The target is a PIN domain-containing protein from Candidatus Roizmanbacteria.

Target sequence: MKKILIDTDILINYSHGYNKELVGLLERQENNKIQLYINPIITAEFLNDKKLKNKNQSINIEEFLSLFSTANVNKETGIIAGKLLRENQIPFLADAFIAATGLQFGLELYTNNRKHFKNIKELRLFTP

Starting nanobody (VHH) binder, numbered sequentially along the chain: EVQLVESGGGLVQAGGSLRLSCVASGIESLSLGMAWYRQPPGNERDWVATIIIKFPFYADSVKGRFTVSRDNAKNTLYLQMNSLEPEDTATYYCWDGGRDIWGQGTLVTVSS

Co-folded model of the target and the binder:
Amino acid sequence: MKKILIDTDILINYSHGYNKELVGLLERQENNKIQLYINPIITAEFLNDKKLKNKNQSINIEEFLSLFSTANVNKETGIIAGKLLRENQIPFLADAFIAATGLQFGLELYTNNRKHFKNIKELRLFTP
Amino acid sequence: EVQLVESGGGLVQAGGSLRLSCVASGIESLSLGMAWYRQPPGNERDWVATIIIKFPFYADSVKGRFTVSRDNAKNTLYLQMNSLEPEDTATYYCWDGGRDIWGQGTLVTVSS
């Protein structure tokens, strides 16, 4: 079963109707063909950086995010992220934790920022 | 064969309301992701709203005025359009995201 970590930018583009591939992934997950993951960094970024704060919308953001399994951040994640930063493989802390989650749990990363992650050894990038 | 048929378009005064329907036939259930798009005269097709299961998402231009919803028992997707403006004039299309199929469209004309 393929296990995919969904980066924040994919969720944001999806909320604007521009990523039909994620709809297909959600249907494949419903059919037990794949498993979709987020981590706490992705959750925080989506809650903070969304243009869905219009008070006339009735979307429950937290309930929507519950469609995804959570890969939790722990001490090992922090060690991996810290090494990526120290070795200049990734310049931003949030991205380092996203990459570290993918490495720690053996997840393929689905992101539109492929160039930021493509040089990280052993991190696989998902192509839809 | 699977078909999506939109209805409910027409001529309406600015400030008015319309409710669009999209009925799916030839399937047992709508896909998890359904959407509305529109094509203004002489322009490209623009995204309007998406509903995933029960979670709606809207283009900035329609937030607070339009509401997307679905009735899975009737295989029907809806778009409630309130406070219509002349800029909302377009052919509105239903899209089934899981099957990647489109309806024929229904014309909405908003007069000033």

All structures and outcomes here are computed, by comparing predicted interfaces, rather than measured.

## Step 1: Positions 52 and 97

Would Ile52Val/Gly97Ala in the binder disrupt binding to the target?

Result: Yes, predicted binding is weaker. The replacements shorten a hydrophobic side chain in the CDR2 loop and add a methyl group in CDR3. Neither the starting design nor the variant can be placed reliably on the target, so contacts cannot explain the loss. The starting design remains the baseline, the best design so far and the one on which the next step builds.

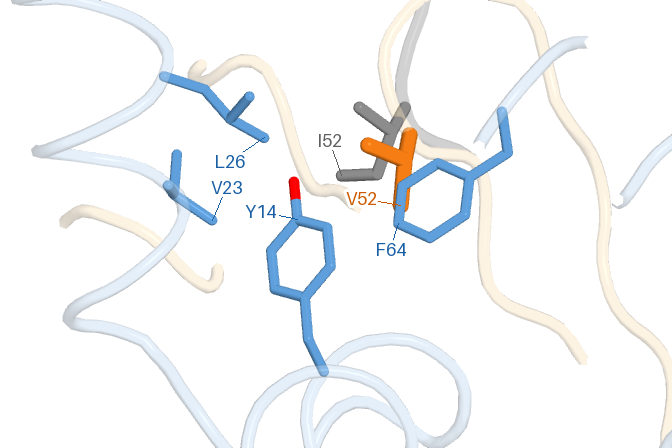
Binder Ile52Val, with the old side chain in gray, the new one in orange, and target Tyr14, Val23, Leu26 and Phe64 in blue. Only one of the repeated predictions is pictured each time, with dashes for its possible hydrogen bonds; the text goes by what most predictions agree on, which may be fewer bonds.

## Step 2: Positions 33 and 55

Is Gly33Thr/Phe55Tyr an upgrade?

Result: No, it is a predicted downgrade. Threonine puts a branched side chain on a flexible CDR1 position, and tyrosine adds a hydroxyl to a CDR2 ring. The binding geometry is uncertain before and after, leaving the cause open. The baseline stays.

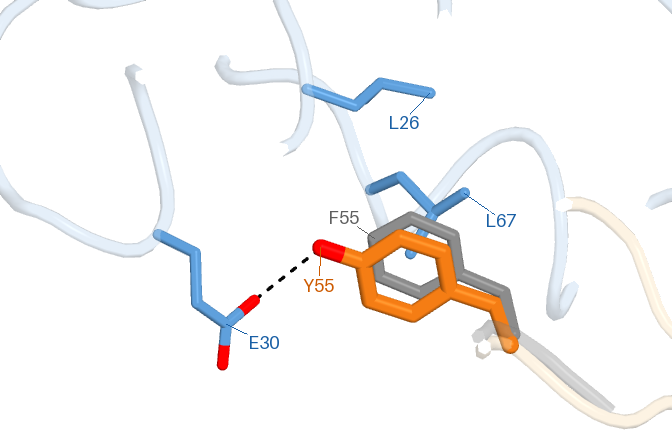
Binder Phe55Tyr with target Leu26, Glu30 and Leu67, the old binder overlaid on the new pose.

## Step 3: Positions 55 and 58

What happens to affinity when Phe55Trp/Tyr58Arg is introduced into the binder?

Result: Predicted affinity falls. Within CDR2, one aromatic side chain grows and another gives way to a positive charge. Neither design docks in a dependable way, so no particular contact accounts for the fall, and the pair is dropped.

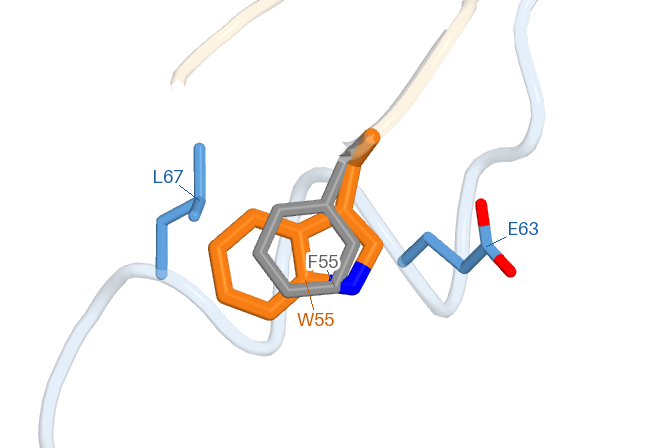
Binder Phe55Trp with target Glu63 and Leu67, the old binder overlaid on the new pose.

## Step 4: Positions 33 and 55

Which direction does affinity move with Gly33Ile/Phe55Trp?

Result: Downward, as modelled. Both replacements add hydrophobic bulk, in CDR1 and CDR2 respectively, but there is still no well-defined interface to interpret. The starting design remains the baseline.

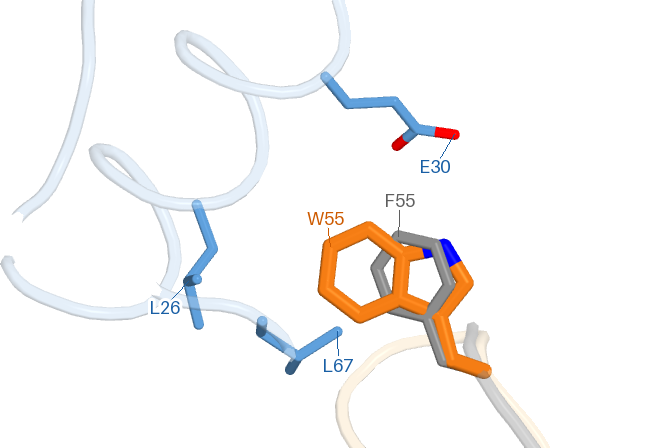
Binder Phe55Trp with target Leu26, Glu30 and Leu67, the old binder overlaid on the new pose.

## Step 5: Positions 54 and 97

Can I order Lys54Arg/Gly97Glu without worrying about losing binding?

Result: Yes, going by the prediction, binding should improve greatly. The binder now takes up a definite position. Its Arg54, in CDR2, forms a salt bridge with target Glu63, while its Glu97, in CDR3, hydrogen-bonds to target Tyr14 and rests against target Val23.

Glutamate offers reach and hydrogen-bond acceptors where glycine has no side chain, and arginine presents a broad positive group to an acid. These may anchor the two loops, though the step does not separate their contributions. Both replacements enter the baseline.

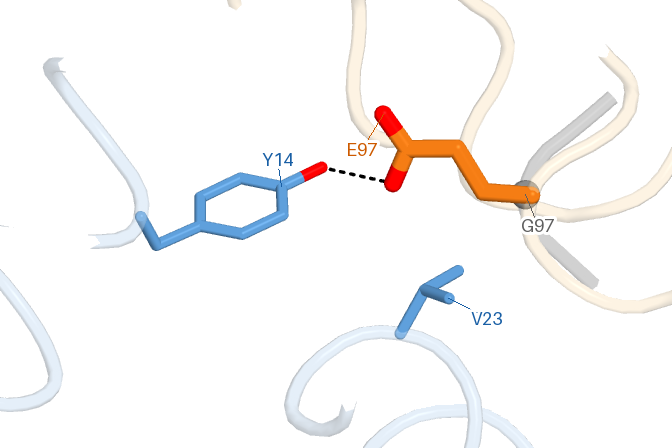
Binder Gly97Glu with target Tyr14 and Val23.

## Step 6: Positions 57 and 97

Is the Phe57Met/Glu97Asp variant a poorer binder than the baseline?

Result: Yes, it is predicted to be far poorer. In the baseline, the binder's CDR2 residue Phe57 lies against target Tyr14, Ser15, Leu52, Ile59 and Phe64, and binder Glu97 reaches target Tyr14 and Val23. The variant has no settled placement. Methionine may fit this largely hydrophobic patch less well than a flat ring, and aspartate is a carbon shorter than glutamate. Either could matter, and neither is kept.

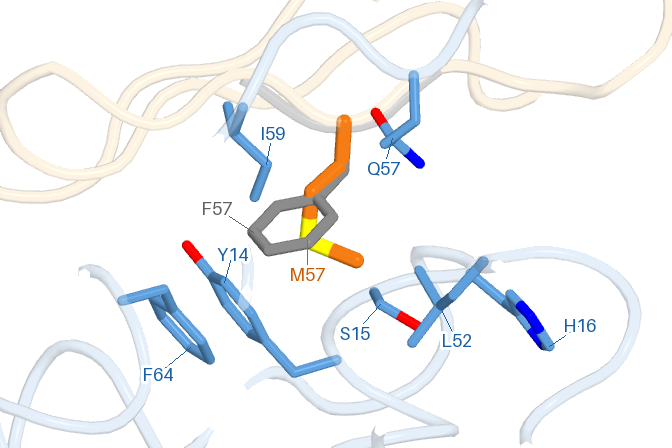
Binder Phe57Met overlaid on the earlier design's pose, with target residues including Tyr14, Ser15, Leu52, Ile59 and Phe64.

## Step 7: Positions 55 and 97

Would Phe55Met/Glu97Trp disrupt binding to the target?

Result: Yes, predicted binding is severely disrupted. Binder Phe55, in CDR2, normally contacts target Ile59, Glu63, Phe64 and Leu67. Methionine removes its ring, while tryptophan at binder position 97 puts a bulky group in place of the carboxylate that bonds to target Tyr14. Poorer packing, crowding or both may explain why the variant no longer docks reliably. The baseline is unchanged.

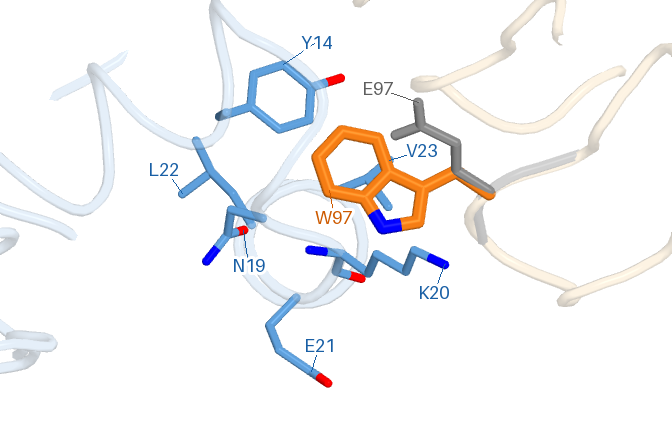
Binder Glu97Trp overlaid on the earlier design's pose, with target residues including Tyr14, Lys20 and Val23.

## Step 8: Positions 58 and 98

Is Tyr58Arg/Gly98Lys an upgrade?

Result: No, it is a large computed downgrade. Binder Tyr58, in CDR2, only grazes target Gln57 and Ser58, and binder Gly98, in CDR3, only brushes target Val23 and Glu27. Such light contacts do not explain why the variant's placement becomes uncertain. Adding long, positively charged side chains may disturb the loops, but that is conjecture. Both replacements are discarded.

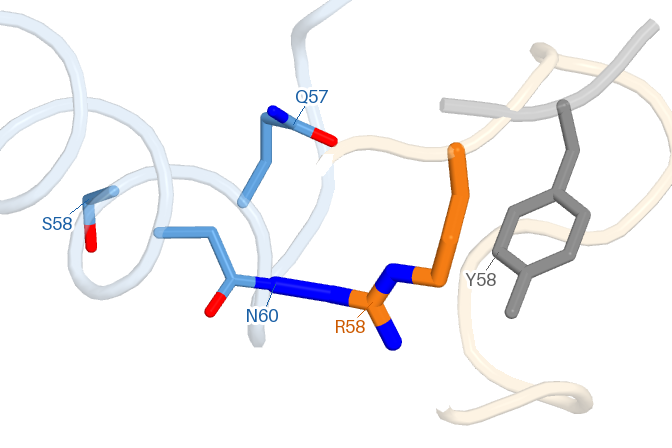
Binder Tyr58Arg with target Gln57, Ser58 and Asn60.

## Step 9: Positions 31 and 54

What happens to affinity when the binder takes on Ser31Asn/Arg54Tyr?

Result: Modelled affinity falls sharply. Binder Ser31, in CDR1, has only marginal contact with target Glu27, whereas binder Arg54 pairs with target Glu63. Neutral tyrosine cannot make that salt bridge, which may help explain the loss of a defined binding geometry, although Asn31 could also contribute. The baseline stands.

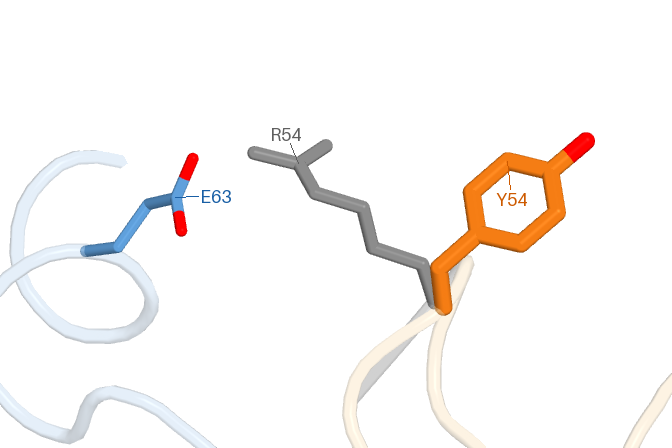
Binder Arg54Tyr overlaid on the earlier design's pose, with target Glu63.

## Step 10: Positions 52 and 53

Which direction does affinity move with Ile52Leu/Ile53Leu?

Result: Upward, according to the prediction. In CDR2, binder Leu52 keeps isoleucine's contacts with target Tyr14, Leu26 and Phe64 but gives up Val23, and binder Leu53 still meets target Leu67. Elsewhere, binder Glu97 gains packing against target Tyr14, and binder Phe57 loses touch with the target's own Leu52.

Leucine is the same size as isoleucine but branches farther from the backbone, so the gain may reflect a better shape for this hydrophobic surface. The contacts alone do not settle it. Both replacements join the baseline.

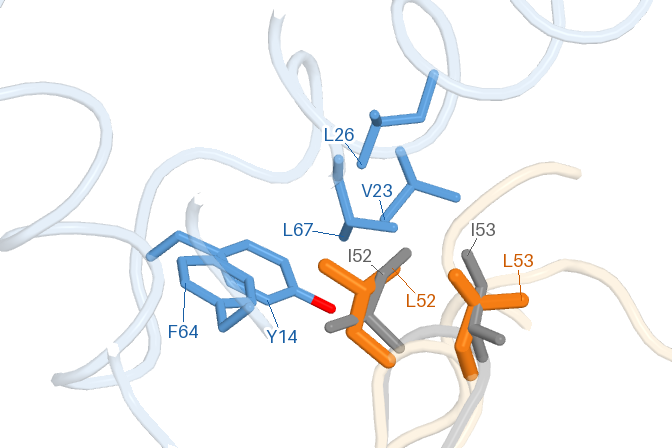
Binder Ile52Leu/Ile53Leu with target Tyr14, Val23, Leu26, Phe64 and Leu67.

## Step 11: Positions 51 and 57

Can I order Ile51Leu/Phe57Trp and expect to keep binding?

Result: No, binding is predicted to drop steeply. Binder position 51, in CDR2, makes no lasting target contact with either side chain. Like phenylalanine, binder Trp57 meets target Tyr14, Ser15 and Phe64, but it trades Ile59 for Phe46 and Leu52. Binder Glu97 meanwhile stops packing against target Tyr14. The larger ring may shift the fit, or Leu51 may alter the loop from within. Neither is retained.

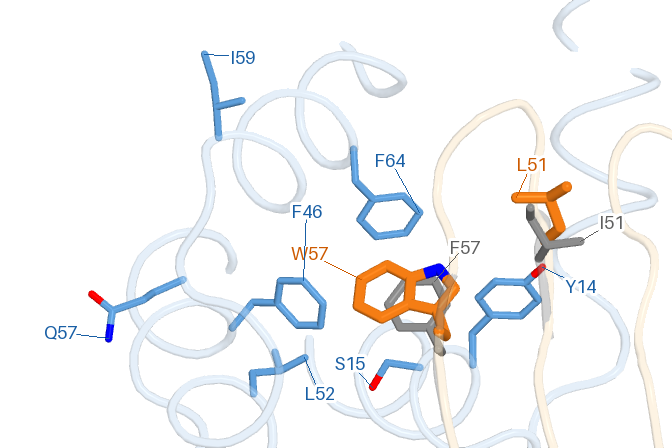
Binder Ile51Leu/Phe57Trp with target residues including Tyr14, Ser15, Phe46, Leu52 and Phe64.

## Step 12: Positions 54 and 57

Is the Arg54Tyr/Phe57Leu variant a poorer binder than the baseline?

Result: Yes, a much poorer one, as computed. CDR2 loses both the charge that pairs with target Glu63 and the ring that lies against target Tyr14, Ser15, Ile59 and Phe64. Either loss could explain why no convincing arrangement of the complex emerges. The baseline is kept.

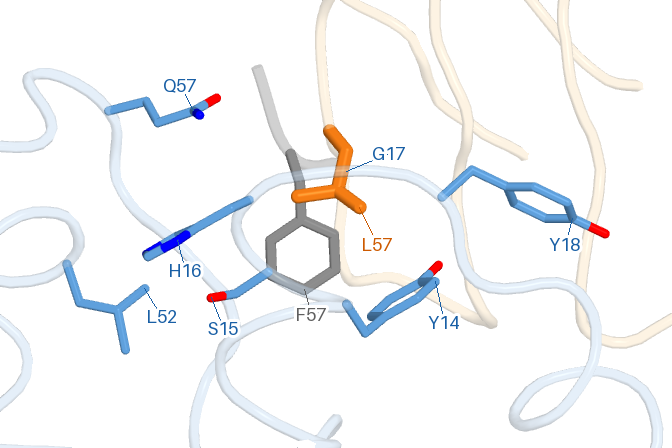
Binder Phe57Leu with target residues including Tyr14, Ser15, His16 and Leu52.

## Step 13: Positions 95 and 98

Would Trp95Tyr/Gly98Leu disrupt binding to the target?

Result: No, it enhances predicted binding. In CDR3, binder Leu98 packs against target Val23 and Glu27, which glycine scarcely reaches. Binder Trp95 leans on target Lys20, but the smaller Tyr95 has no consistent partner on the target. A backbone hydrogen bond between binder Leu32 and target Glu27 also disappears.

Leucine suits valine and the nonpolar stem of glutamate, so the new packing may outweigh these losses, though Tyr95 could help indirectly. Both replacements are carried into the baseline.

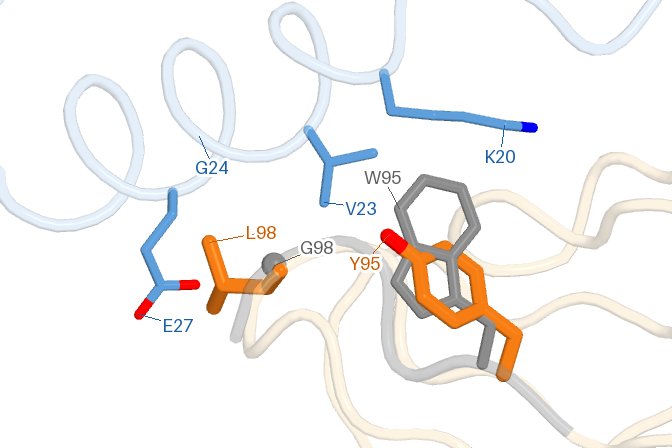
Binder Trp95Tyr/Gly98Leu with target Lys20, Val23, Gly24 and Glu27.

## Step 14: Positions 32 and 97

Is Leu32Phe/Glu97Asp an upgrade?

Result: No, it is a major predicted downgrade. In CDR1, binder Phe32 keeps leucine's contacts with target Leu26 and Glu27, adds Glu30 and restores the backbone hydrogen bond to Glu27. Binder Asp97 still hydrogen-bonds to target Tyr14 and touches Lys20 and Val23, but loses glutamate's packing against Tyr14 and its salt bridge with Lys20.

Binder Thr50 also loses its hydrogen bond to target Lys20, and binder Leu98 comes away from target Val23 and Glu27. The shorter acid may fail to support this network, or the larger Phe32 may displace it. The pair is rejected.

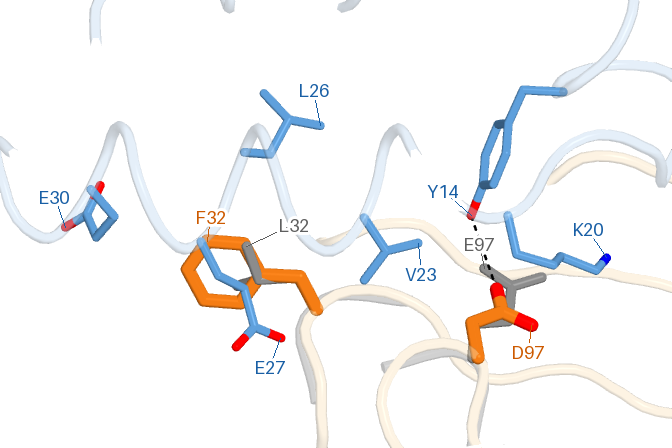
Binder Leu32Phe/Glu97Asp with target Tyr14, Lys20, Val23, Leu26, Glu27 and Glu30.

## Step 15: Positions 56 and 57

What happens to affinity when Pro56Ser/Phe57Ile is introduced?

Result: Predicted affinity falls a long way. Binder Pro56 just skims target Gln57 but may stiffen CDR2, while binder Phe57 sits against target Tyr14, Ser15 and Phe64. The variant cannot be positioned with any certainty, perhaps because the loop loosens or because branched isoleucine substitutes poorly for the ring. The baseline stays.

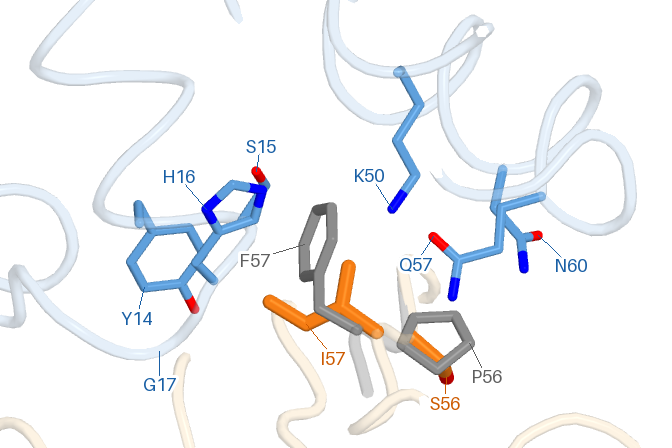
Binder Pro56Ser/Phe57Ile with target residues including Tyr14, Ser15, Gln57 and Asn60.

## Step 16: Positions 50 and 54

Which direction does affinity move with Thr50Ile/Arg54Tyr?

Result: Downward, in the prediction. In CDR2, binder Ile50 still touches target Tyr14 but lacks threonine's hydrogen bond to target Lys20. Binder Tyr54 finds no stable contact to replace arginine's salt bridge with target Glu63. Binder Tyr95 gains packing against target Lys20, yet binder Glu97 loses its salt bridge to that lysine. The lost polar pairings plausibly cost more than the packing returns, and neither replacement is kept.

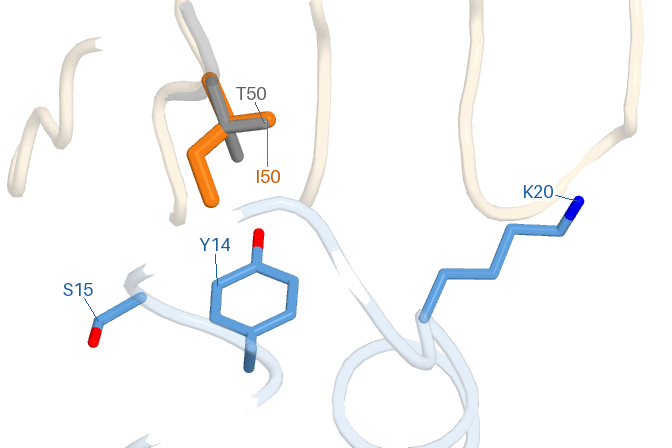
Binder Thr50Ile with target Tyr14, Ser15 and Lys20.

## Step 17: Positions 55 and 98

Can I order Phe55Leu/Leu98Phe without worrying about losing binding?

Result: No, binding is expected to drop. Binder Leu55 keeps target Glu63 and Phe64 but exchanges Leu67 for the polar Asn60, and binder Leu53 loses target Leu67 too. Binder Phe98 keeps target Glu27 but moves from Val23 to Gly24. Although binder Leu32 regains its backbone hydrogen bond to target Glu27, poorer coverage of hydrophobic side chains at either site may explain the decline. The baseline holds.

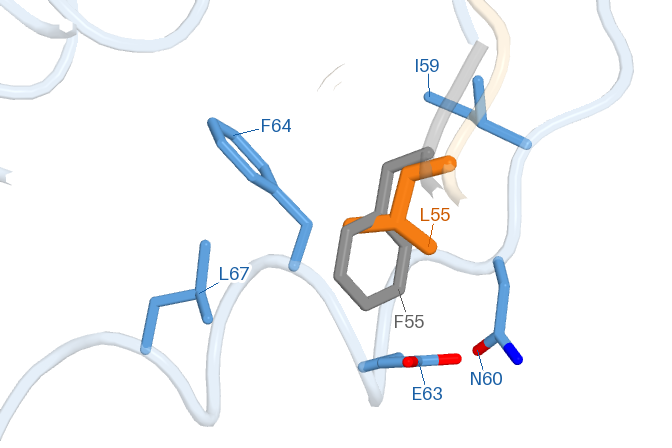
Binder Phe55Leu with target Ile59, Asn60, Glu63, Phe64 and Leu67.

## Step 18: Positions 29 and 54

Is the Ser29Phe/Arg54Lys variant a poorer binder than the baseline?

Result: No, it is predicted to be about equivalent. Binder position 29, in CDR1, has no persistent target contact before or after. Binder Lys54 preserves the salt bridge with target Glu63 and also packs against it, suggesting that either positive side chain can serve. With no clear gain, the baseline keeps Ser29 and Arg54.

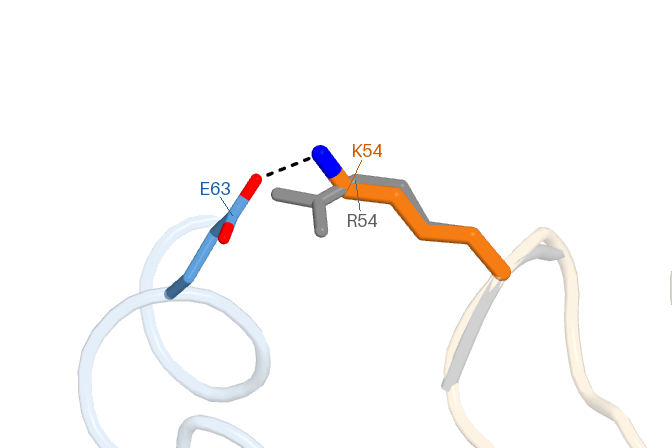
Binder Arg54Lys with target Glu63.

## Step 19: Positions 50 and 52

Would Thr50His/Leu52Lys disrupt binding to the target?

Result: Yes, modelled binding is heavily disrupted. In the baseline's CDR2, Thr50 touches target Tyr14 and hydrogen-bonds to target Lys20, while binder Leu52 nestles among target Tyr14, Leu26 and Phe64. The variant lacks a trustworthy docking position. Lysine would bring a charge into a hydrophobic patch, and histidine may be too bulky for threonine's place. Neither replacement is adopted.

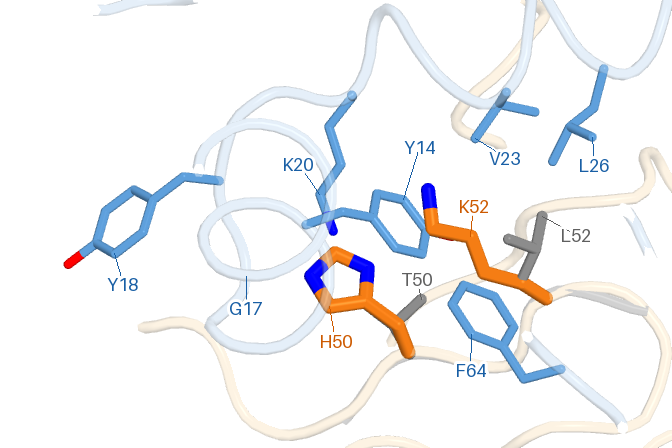
Binder Thr50His/Leu52Lys overlaid on the earlier design's pose, with target residues including Tyr14, Lys20, Leu26 and Phe64.

## What the predictions favor

The best design overall is the baseline from step 13, carrying Ile52Leu/Ile53Leu/Lys54Arg/Trp95Tyr/Gly97Glu/Gly98Leu. Its predicted binding is far better than that of the starting design, and its interface is modelled with confidence.

Final sequence: EVQLVESGGGLVQAGGSLRLSCVASGIESLSLGMAWYRQPPGNERDWVATILLRFPFYADSVKGRFTVSRDNAKNTLYLQMNSLEPEDTATYYCYDELRDIWGQGTLVTVSS

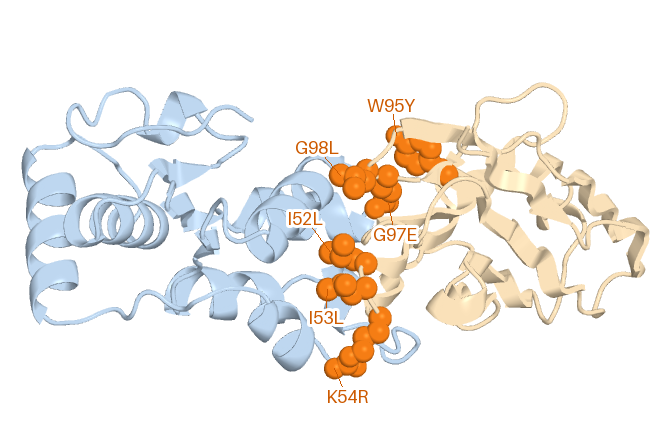
The whole final complex, with the target in pale blue, the binder in pale orange and side chains that differ from the start as orange spheres.

The predictions favor a hydrophobic CDR2 face, with binder Leu52, Leu53, Phe55 and Phe57 covering target Tyr14, Leu26, Phe64 and Leu67. Binder Leu32 and Leu98 extend this packing along target Val23, Leu26 and Glu27. In the binder's framework, which no step tests, Trp47 rests on target His16 and Gly17, while Asp60 and Lys63 engage target Lys51.

They also favor matched polar partners. These are glutamate at binder position 97 for target Tyr14 and Lys20, a small hydrogen-bonding threonine at 50 for the same lysine, and arginine or lysine at 54 for target Glu63.

Because the replacements come in pairs, lessons about single positions remain inferences. Within that limit, the predictions argue against replacing the binder's Phe55 or Phe57, shortening Glu97 or making it aromatic, removing the positive charge at 54, enlarging Thr50, or placing a charge at 52.